# Refining a nanobody against a YhcH/YjgK/YiaL family protein

The starting design is a 116-residue nanobody that lies across a strand of its target, a YhcH/YjgK/YiaL family protein from Mammaliicoccus. All structures and binding outcomes here come from computation, not laboratory measurement.

Target sequence: MIIDELKNIDLYKSVIPKEIYDDIKTNLNGTTNNEIIKNFIHYKTESEKPFEQHQKYIDLHIMIEGKEFIGMVGENSYIIEKAYEEQDDFSLGKPKNKDYLITPFNENQFVIFFQGEAHKVGWTNNDESNEVEKIVYKFE

Starting nanobody: EVQLVESGGGQVETGGSLRLSCQASGSIDSLENVAWFRQRPGKEREFVATIQIKDDTTTYGSSVKGRFTISRDNAKSTVYLQMNSLKPEDTAVYYCYANRHISNSWGQGTQVTVSS

Here is the predicted structure of the unmutated complex.
Amino acid sequence: MIIDELKNIDLYKSVIPKEIYDDIKTNLNGTTNNEIIKNFIHYKTESEKPFEQHQKYIDLHIMIEGKEFIGMVGENSYIIEKAYEEQDDFSLGKPKNKDYLITPFNENQFVIFFQGEAHKVGWTNNDESNEVEKIVYKFE
Amino acid sequence: EVQLVESGGGQVETGGSLRLSCQASGSIDSLENVAWFRQRPGKEREFVATIQIKDDTTTYGSSVKGRFTISRDNAKSTVYLQMNSLKPEDTAVYYCYANRHISNSWGQGTQVTVSS
């Protein structure tokens, strides 16, 4: 997992495809052609969230407005509860124990979840619920 | 791949009302969220409203909050945008958007024109 301020994104060019990096720099709030998986995400944060895992795609999240908490656990410390569905690149589960990474994810930050990194997003972690606007890119 | 078709656009006077419809080619229950965006002349596309399919939780852009209402009808595979107290600044092409994990879809848009 990588988390940093969006202003520092240039330090991570080696792990971000050029077309996605360019879209972040010049077209963040715009639509894209069919070559880029780019989701526009709006929700309220919730007190209970499952962990999810991806096998095919890396997730790059950008917090446009609001904040949430992230939980993250490595693949070897993850228990699958809903089997992987290839068509959605998605499984659900829980950490094997309660010792997982917890971090706030604030406005003008980005996070990268690599394949196999089980993560929980949209989470209040005992804060009040708030509205979140995120942009999510997915790439291999 | 879900296809989305917007309808219900047109011309309306300031203070008027209009209801947009977004019909999905498949069941809405297979989606995570359905949203409306709009693009005003010379501006970037902006968020209007969204509905979370699992629990009908709604979120609105600040410029439309209190005036617009998003809803759905699963039997018709349709999401609605009820637009009340329309202003000239609401003149835009309105787009339906839906996503589920790695899949997303845009409609082709419907024109709304609010005359003074």

Numbering is sequential along each chain, rather than following an antibody scheme. The binder's Phe37, Phe47, Thr50, Tyr97 and Trp106 cover target Phe40 and His42. CDR3 hydrogen-bonds to target Asn39 and reaches the loop bearing Asp88 and Phe90. Binder Lys54 and Lys65 form salt bridges with target Glu46 and Glu131, respectively.

## CDR3 and the Asp88 loop

Leucine in place of Thr58 and threonine in place of Ile102 may render the binder less potent than the starting design, our first running best. In CDR2, position 58 only grazes target Lys44 either way. In CDR3, Ile102 rests against target Tyr57 and Lys138, whereas threonine gives up Lys138, meets Asp88 and hydrogen-bonds to the Gln87 backbone. The new bond may not repay the lost nonpolar contact.

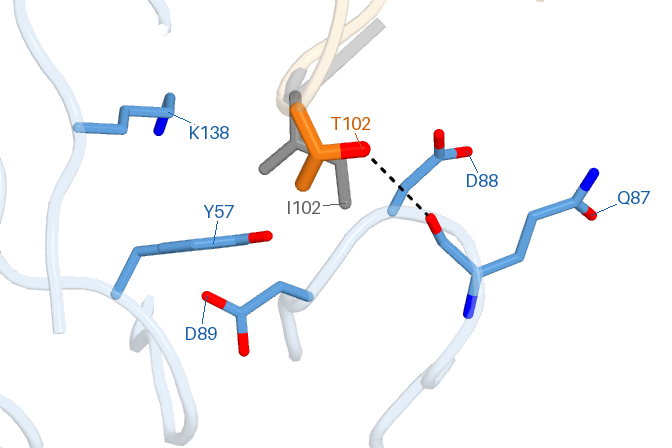
Threonine in place of Ile102 near target Tyr57, Gln87, Asp88 and Lys138, with the old side chain gray, the new one orange and target residues blue. Throughout, dashed lines are the polar contacts of just the one model drawn; only those that persist from model to model count as bonds in the text.

For the binder carrying arginine in place of His101 and serine in place of Asn104, both in CDR3, predicted association is favored over the running best. Arginine keeps histidine's contacts with target Asn39, Asp88 and Phe90, and its long, positive side chain adds a salt bridge to Glu52, a plausible source of the gain. Serine trades a hydrogen bond to target Asn39 for one to the Lys38 backbone. The backbone of binder Arg100 also bonds to Asn39. Both replacements carry forward.

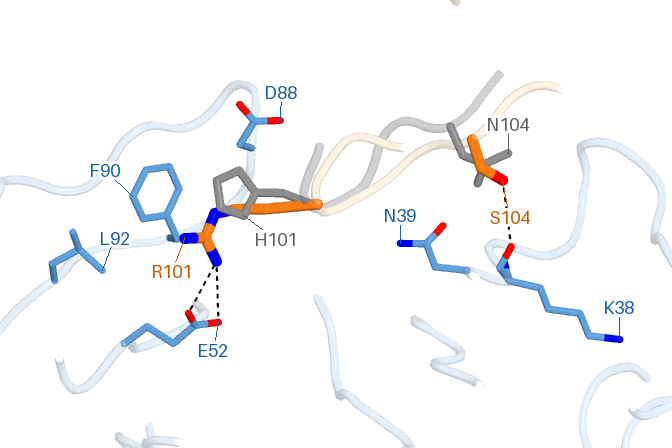
Arginine in place of His101 and serine in place of Asn104, with target Lys38, Asn39, Glu52, Asp88 and Phe90.

If we introduce histidine in place of Asn99 and phenylalanine in place of Ile102, we see much looser predicted binding. Histidine turns a glancing approach to target Asn39 and Ile41 into close contact, hydrogen-bonding to Asn39. Phenylalanine extends isoleucine's footprint, which now includes target Asp88, to Gln87 and Asp89. Binder Arg100 loses its backbone bond, however, so the rings may be displacing CDR3.

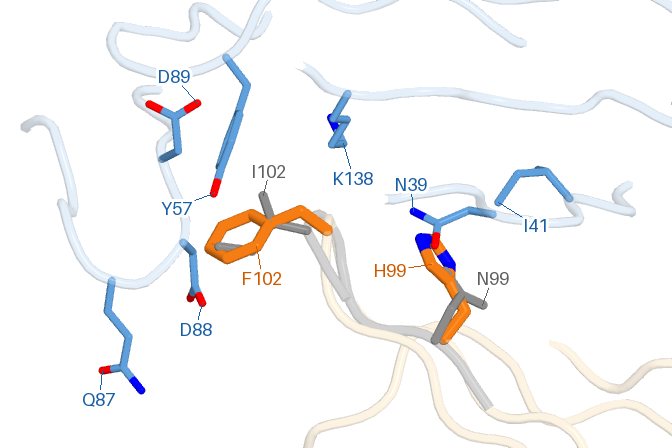
Histidine in place of Asn99 and phenylalanine in place of Ile102, with target Asn39, Ile41, Tyr57 and Gln87 to Asp89.

## The strand around Phe40 and His42

Histidine in place of Thr50 and asparagine in place of Ser103 may render the binder far less potent than the running best. CDR2's Thr50 sits against target His42, while histidine bonds to that residue's backbone instead. Position 103 in CDR3 stays marginal. Some contacts appear elsewhere, but binder Phe37 leaves His42 and Arg100 loses both its backbone bond and its salt bridge to target Asp88, suggesting that the binder shifts to accommodate the ring.

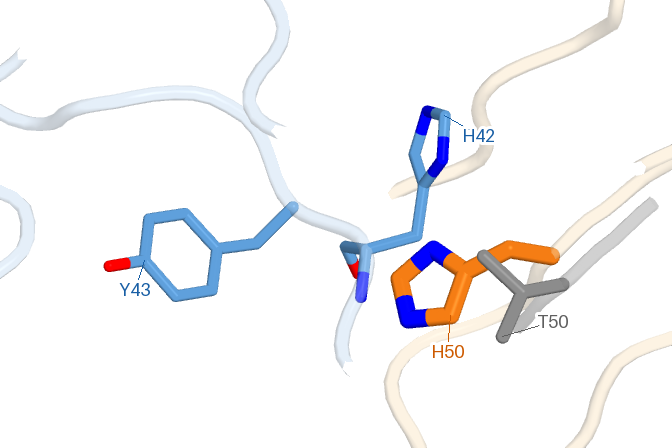
Histidine in place of Thr50, beside target His42 and Tyr43.

For the binder carrying serine in place of Thr50 and leucine in place of Tyr97, predicted association is strongly disfavored. No reliable bound arrangement emerges, so we can only consider what is removed. Serine lacks threonine's methyl group, and leucine lacks the ring and hydroxyl with which Tyr97, at the base of CDR3, can both cover target Phe40 and bond to its backbone.

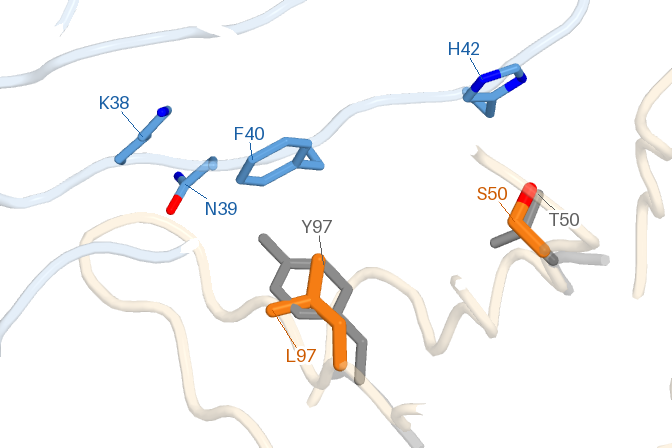
Serine in place of Thr50 and leucine in place of Tyr97, with target Phe40 and His42.

If we introduce tyrosine in place of both Gln52 and Thr57 in CDR2, modelled binding becomes much looser. These positions previously had little or no target contact. Now Tyr52 lies against target His42 and Tyr43, bonding to the His42 backbone, and Tyr57 meets target Tyr43 and Lys44. Yet binder Thr50 loses its contact and Lys54 its salt bridge, so the added bulk may pry CDR2 out of position.

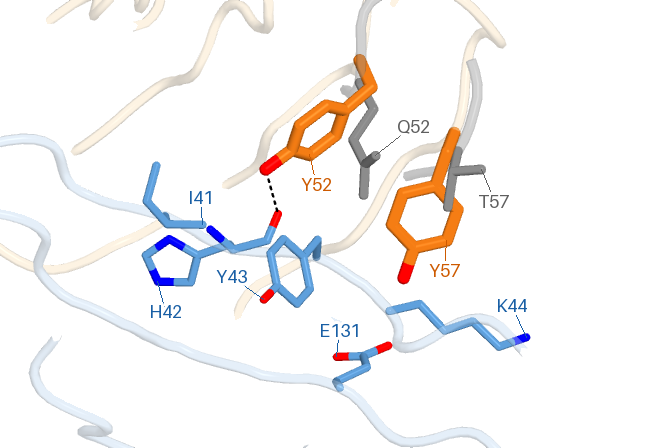
Tyrosine in place of both Gln52 and Thr57, with target His42, Tyr43 and Lys44.

Valine in place of Thr50 and phenylalanine in place of Tyr97 may make the binder far less potent. Each roughly preserves shape while removing a hydroxyl, and each keeps its contact, with target His42 and Phe40 respectively. Tyrosine's hydrogen bond disappears, as does the Arg100 backbone bond, and new backbone-directed bonds from binder Gln52 and Asn99 apparently fail to compensate. Shape alone seems insufficient at one or both sites.

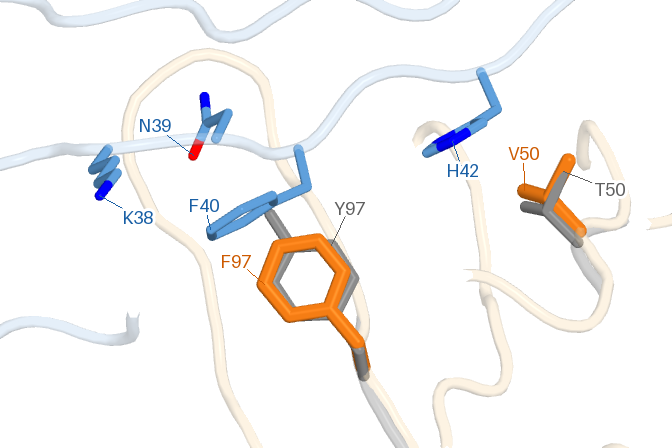
Valine in place of Thr50 and phenylalanine in place of Tyr97, with target Phe40 and His42.

## CDR2 and CDR3 along the target's face

With leucine in place of Gln52 and glycine in place of Arg101, predicted association is strongly disfavored relative to the running best. Leucine, like glutamine, only skims the target. Glycine keeps the backbone bond to target Asn39 but has no side chain to reach Glu52, Asp88 or Phe90. Binder Arg100 and Ile102 lose contacts too, suggesting that Arg101 helps hold the loop in place.

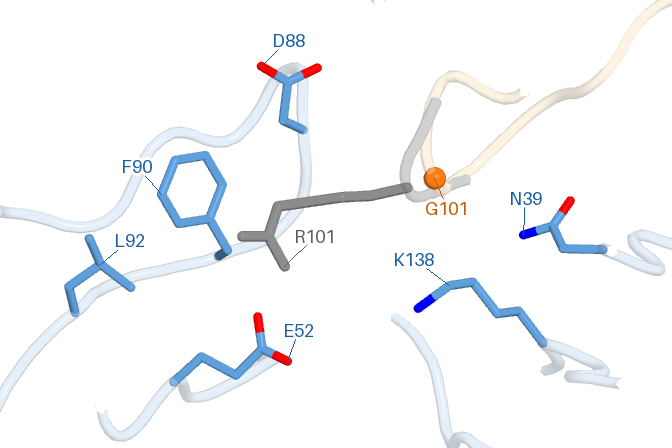
Glycine in place of Arg101, with target Asn39, Glu52, Asp88 and Phe90.

If we introduce asparagine in place of Thr50 and glutamine in place of Thr58, we expect looser binding. Asparagine stays against target His42 and adds a bond to its backbone, while position 58 remains peripheral. Those local contacts do not explain the decline, though in CDR3 Arg100 again loses its backbone bond and Ile102 parts from target Asp88.

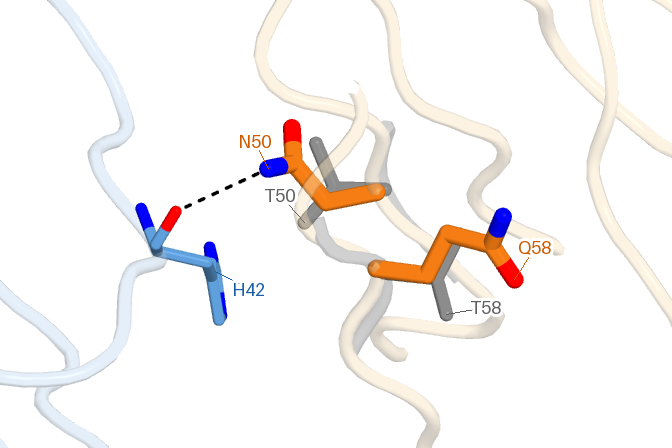
Asparagine in place of Thr50 and glutamine in place of Thr58, with target His42.

Leucine in place of Tyr97 and aspartate in place of Ile102 may render the binder far less potent. The mutant has no trustworthy modelled placement on the target. It loses tyrosine's hold on target Phe40 and puts a negative charge where isoleucine met Tyr57, Asp88 and Lys138. Repulsion from Asp88 is plausible, but the other mutant with Leu97 fared similarly without aspartate.

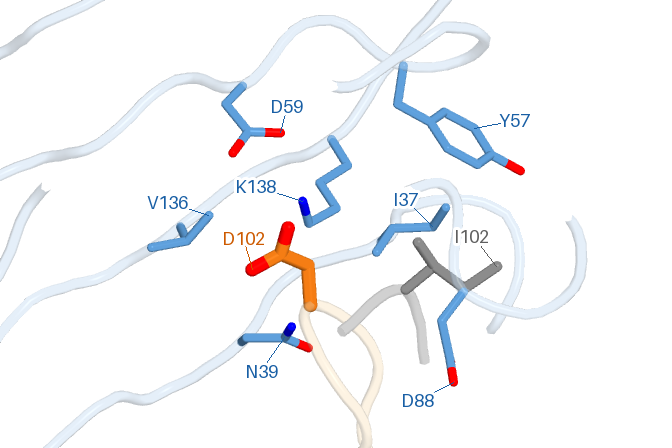
Aspartate in place of Ile102, overlaid on the earlier design's pose, with target Tyr57, Asp59, Asp88 and Lys138.

For the binder carrying glutamine in place of Lys54 and proline in place of Ser103, computed association is strongly disfavored. Neither new residue holds a consistent target contact. Neutral glutamine relieves lysine's proximity to positive target Lys49 but forfeits the salt bridge to Glu46. Proline restricts the backbone and may distort CDR3, where the Arg100 backbone bond is lost.

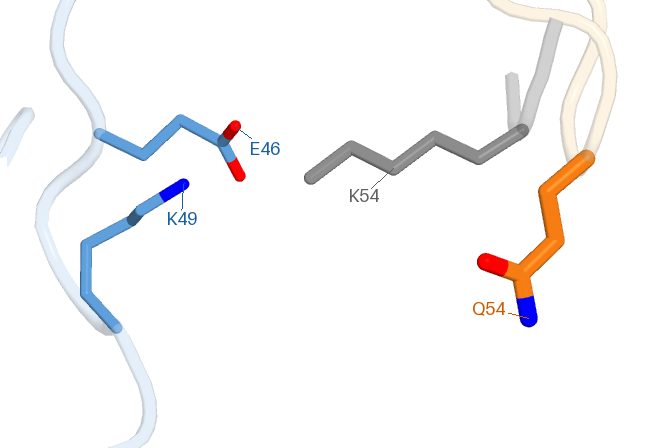
Glutamine in place of Lys54, with target Glu46 and Lys49.

If we introduce isoleucine in place of Tyr97 and histidine in place of Arg100, predicted binding is much looser. The bound geometry is too uncertain to read. Isoleucine cannot reproduce tyrosine's hydrogen bond to target Phe40, and histidine, shorter and mostly neutral, is a poor substitute in the salt bridge to Asp88. Either loss could be responsible.

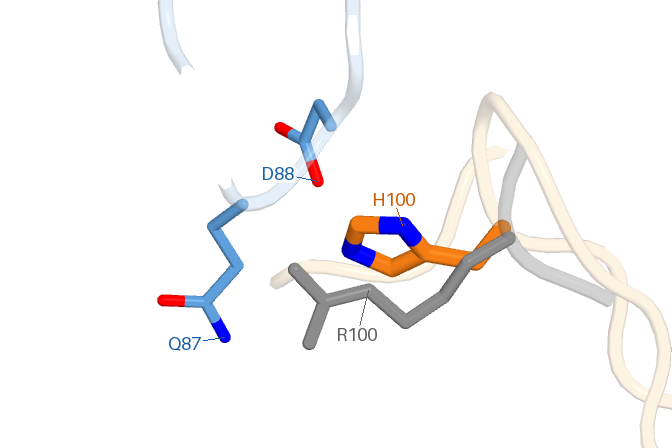
Histidine in place of Arg100, with target Gln87 and Asp88.

Glutamine in place of Thr59 and tyrosine in place of Ile102 may leave the binder far less potent than the running best. CDR2's position 59 moves from target Glu131 to His42 and the Tyr43 backbone. Tyrosine keeps isoleucine's partners and bonds to the backbones of target Asp88 and Asp89. As with Phe102, though, the Arg100 backbone bond vanishes, hinting that a ring is too large here.

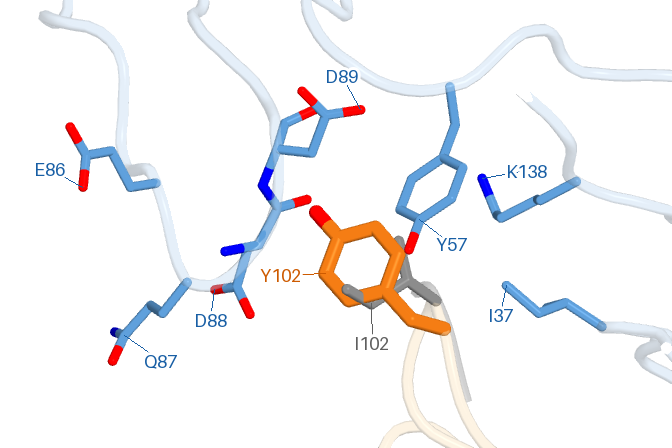
Tyrosine in place of Ile102, with target Tyr57, Asp88, Asp89 and Lys138.

## CDR2 beside Lys44 and Glu46

For the binder carrying asparagine in place of Asp55 and serine in place of Thr57, predicted association is favored over the running best. Asp55 held a negative charge near target Glu46, and asparagine offers a similar shape without it. Serine just brushes target Lys44, where threonine made no consistent contact. Relief of repulsion is the likelier explanation, although the two are not tested separately. Both replacements carry forward.

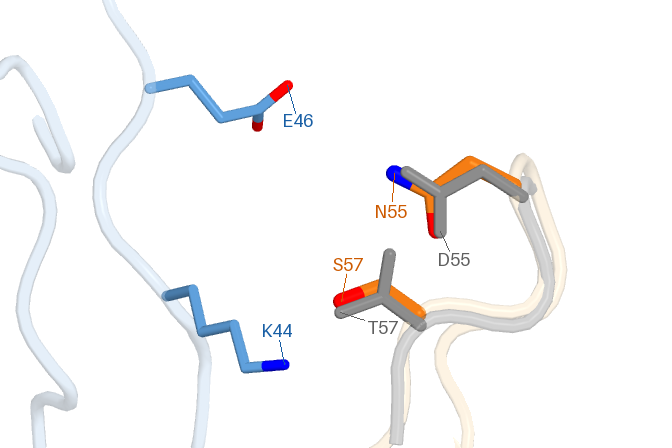
Asparagine in place of Asp55 and serine in place of Thr57, with target Lys44 and Glu46.

If we introduce glycine in place of Ser57 and phenylalanine in place of Thr59, modelled binding loosens. Glycine drops the faint contact with target Lys44, while phenylalanine spreads beyond Glu131 onto His42, Tyr43 and Lys44. Binder Thr58 loses a backbone hydrogen bond to Lys44, perhaps because the ring or the more flexible glycine unsettles this stretch.

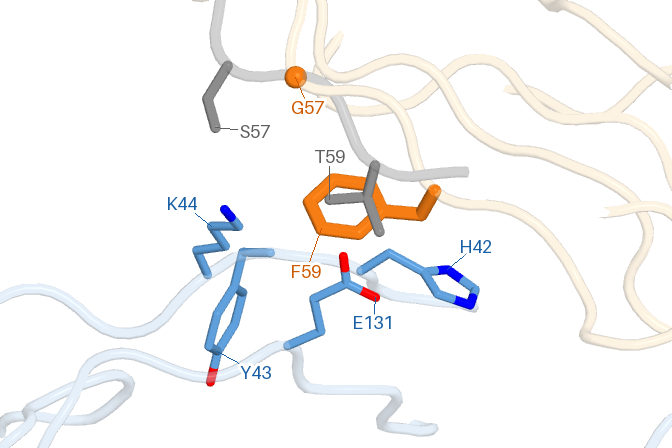
Glycine in place of Ser57 and phenylalanine in place of Thr59, with target His42, Tyr43, Lys44 and Glu131.

## CDR1 and CDR3

Glutamine in place of Asn33 and valine in place of Ile102 may render the binder more potent than the running best. In CDR1, asparagine only grazed target His42, whereas the longer glutamine reaches the Phe40 backbone and hydrogen-bonds to it. Valine keeps isoleucine's contacts with target Tyr57, Asp88 and Lys138 using less bulk. Binder Gln52 and Asn99 also engage more closely, which may offset Phe37 leaving His42. Both replacements are kept, and neither can take sole credit.

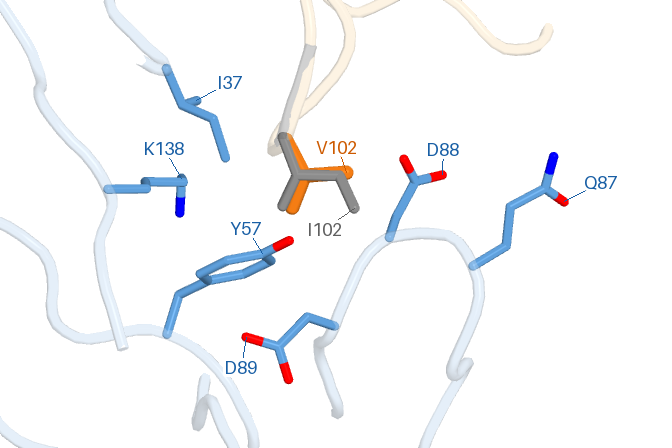
Valine in place of Ile102, with target Tyr57, Asp88 and Lys138.

## The whole interface

This last mutant is the best overall, with a confidently modelled interface and far better predicted binding than the start. It carries Gln33, Asn55, Ser57, Arg101, Val102 and Ser104.

Final nanobody: EVQLVESGGGQVETGGSLRLSCQASGSIDSLEQVAWFRQRPGKEREFVATIQIKNDSTTYGSSVKGRFTISRDNAKSTVYLQMNSLKPEDTAVYYCYANRRVSSSWGQGTQVTVSS

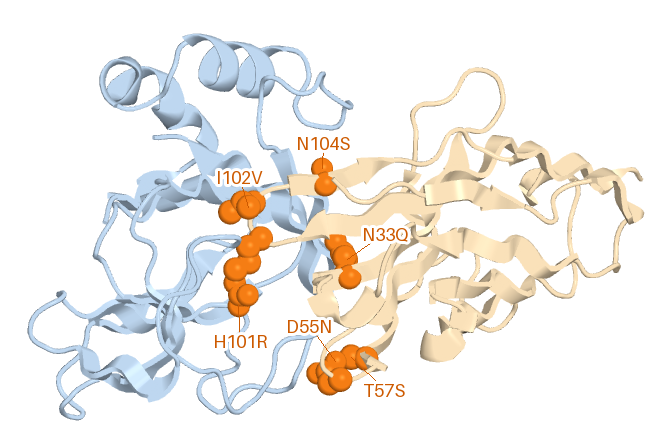
The final complex, with the target pale blue, the binder pale orange and side chains that differ from the start as orange spheres.

The predictions favor a binder that hydrogen-bonds along the target's strand from Lys38 to Lys44, using Ser104, Tyr97, Gln33, Gln52 and the backbones of Thr58, Arg100 and Arg101. Binder Tyr97 and Trp106 cover target Phe40, while Phe47 and Thr50 cover His42. Every mutant altering Tyr97 or Thr50 fares worse, though always alongside a second replacement.

Around this strand, the predictions favor positive residues facing the target's acidic groups: Arg100 at Asp88, Arg101 at Glu52 and Lys65 at Glu131. They also favor a neutral residue at binder position 55, small polar residues at 57 and 59, and a compact, branched, nonpolar side chain at 102. They argue against a negative charge beside target Glu46, aromatic bulk at binder positions 50, 52, 57, 59 and 102, and extra contacts gained at the expense of CDR3's backbone bonding to target Asn39.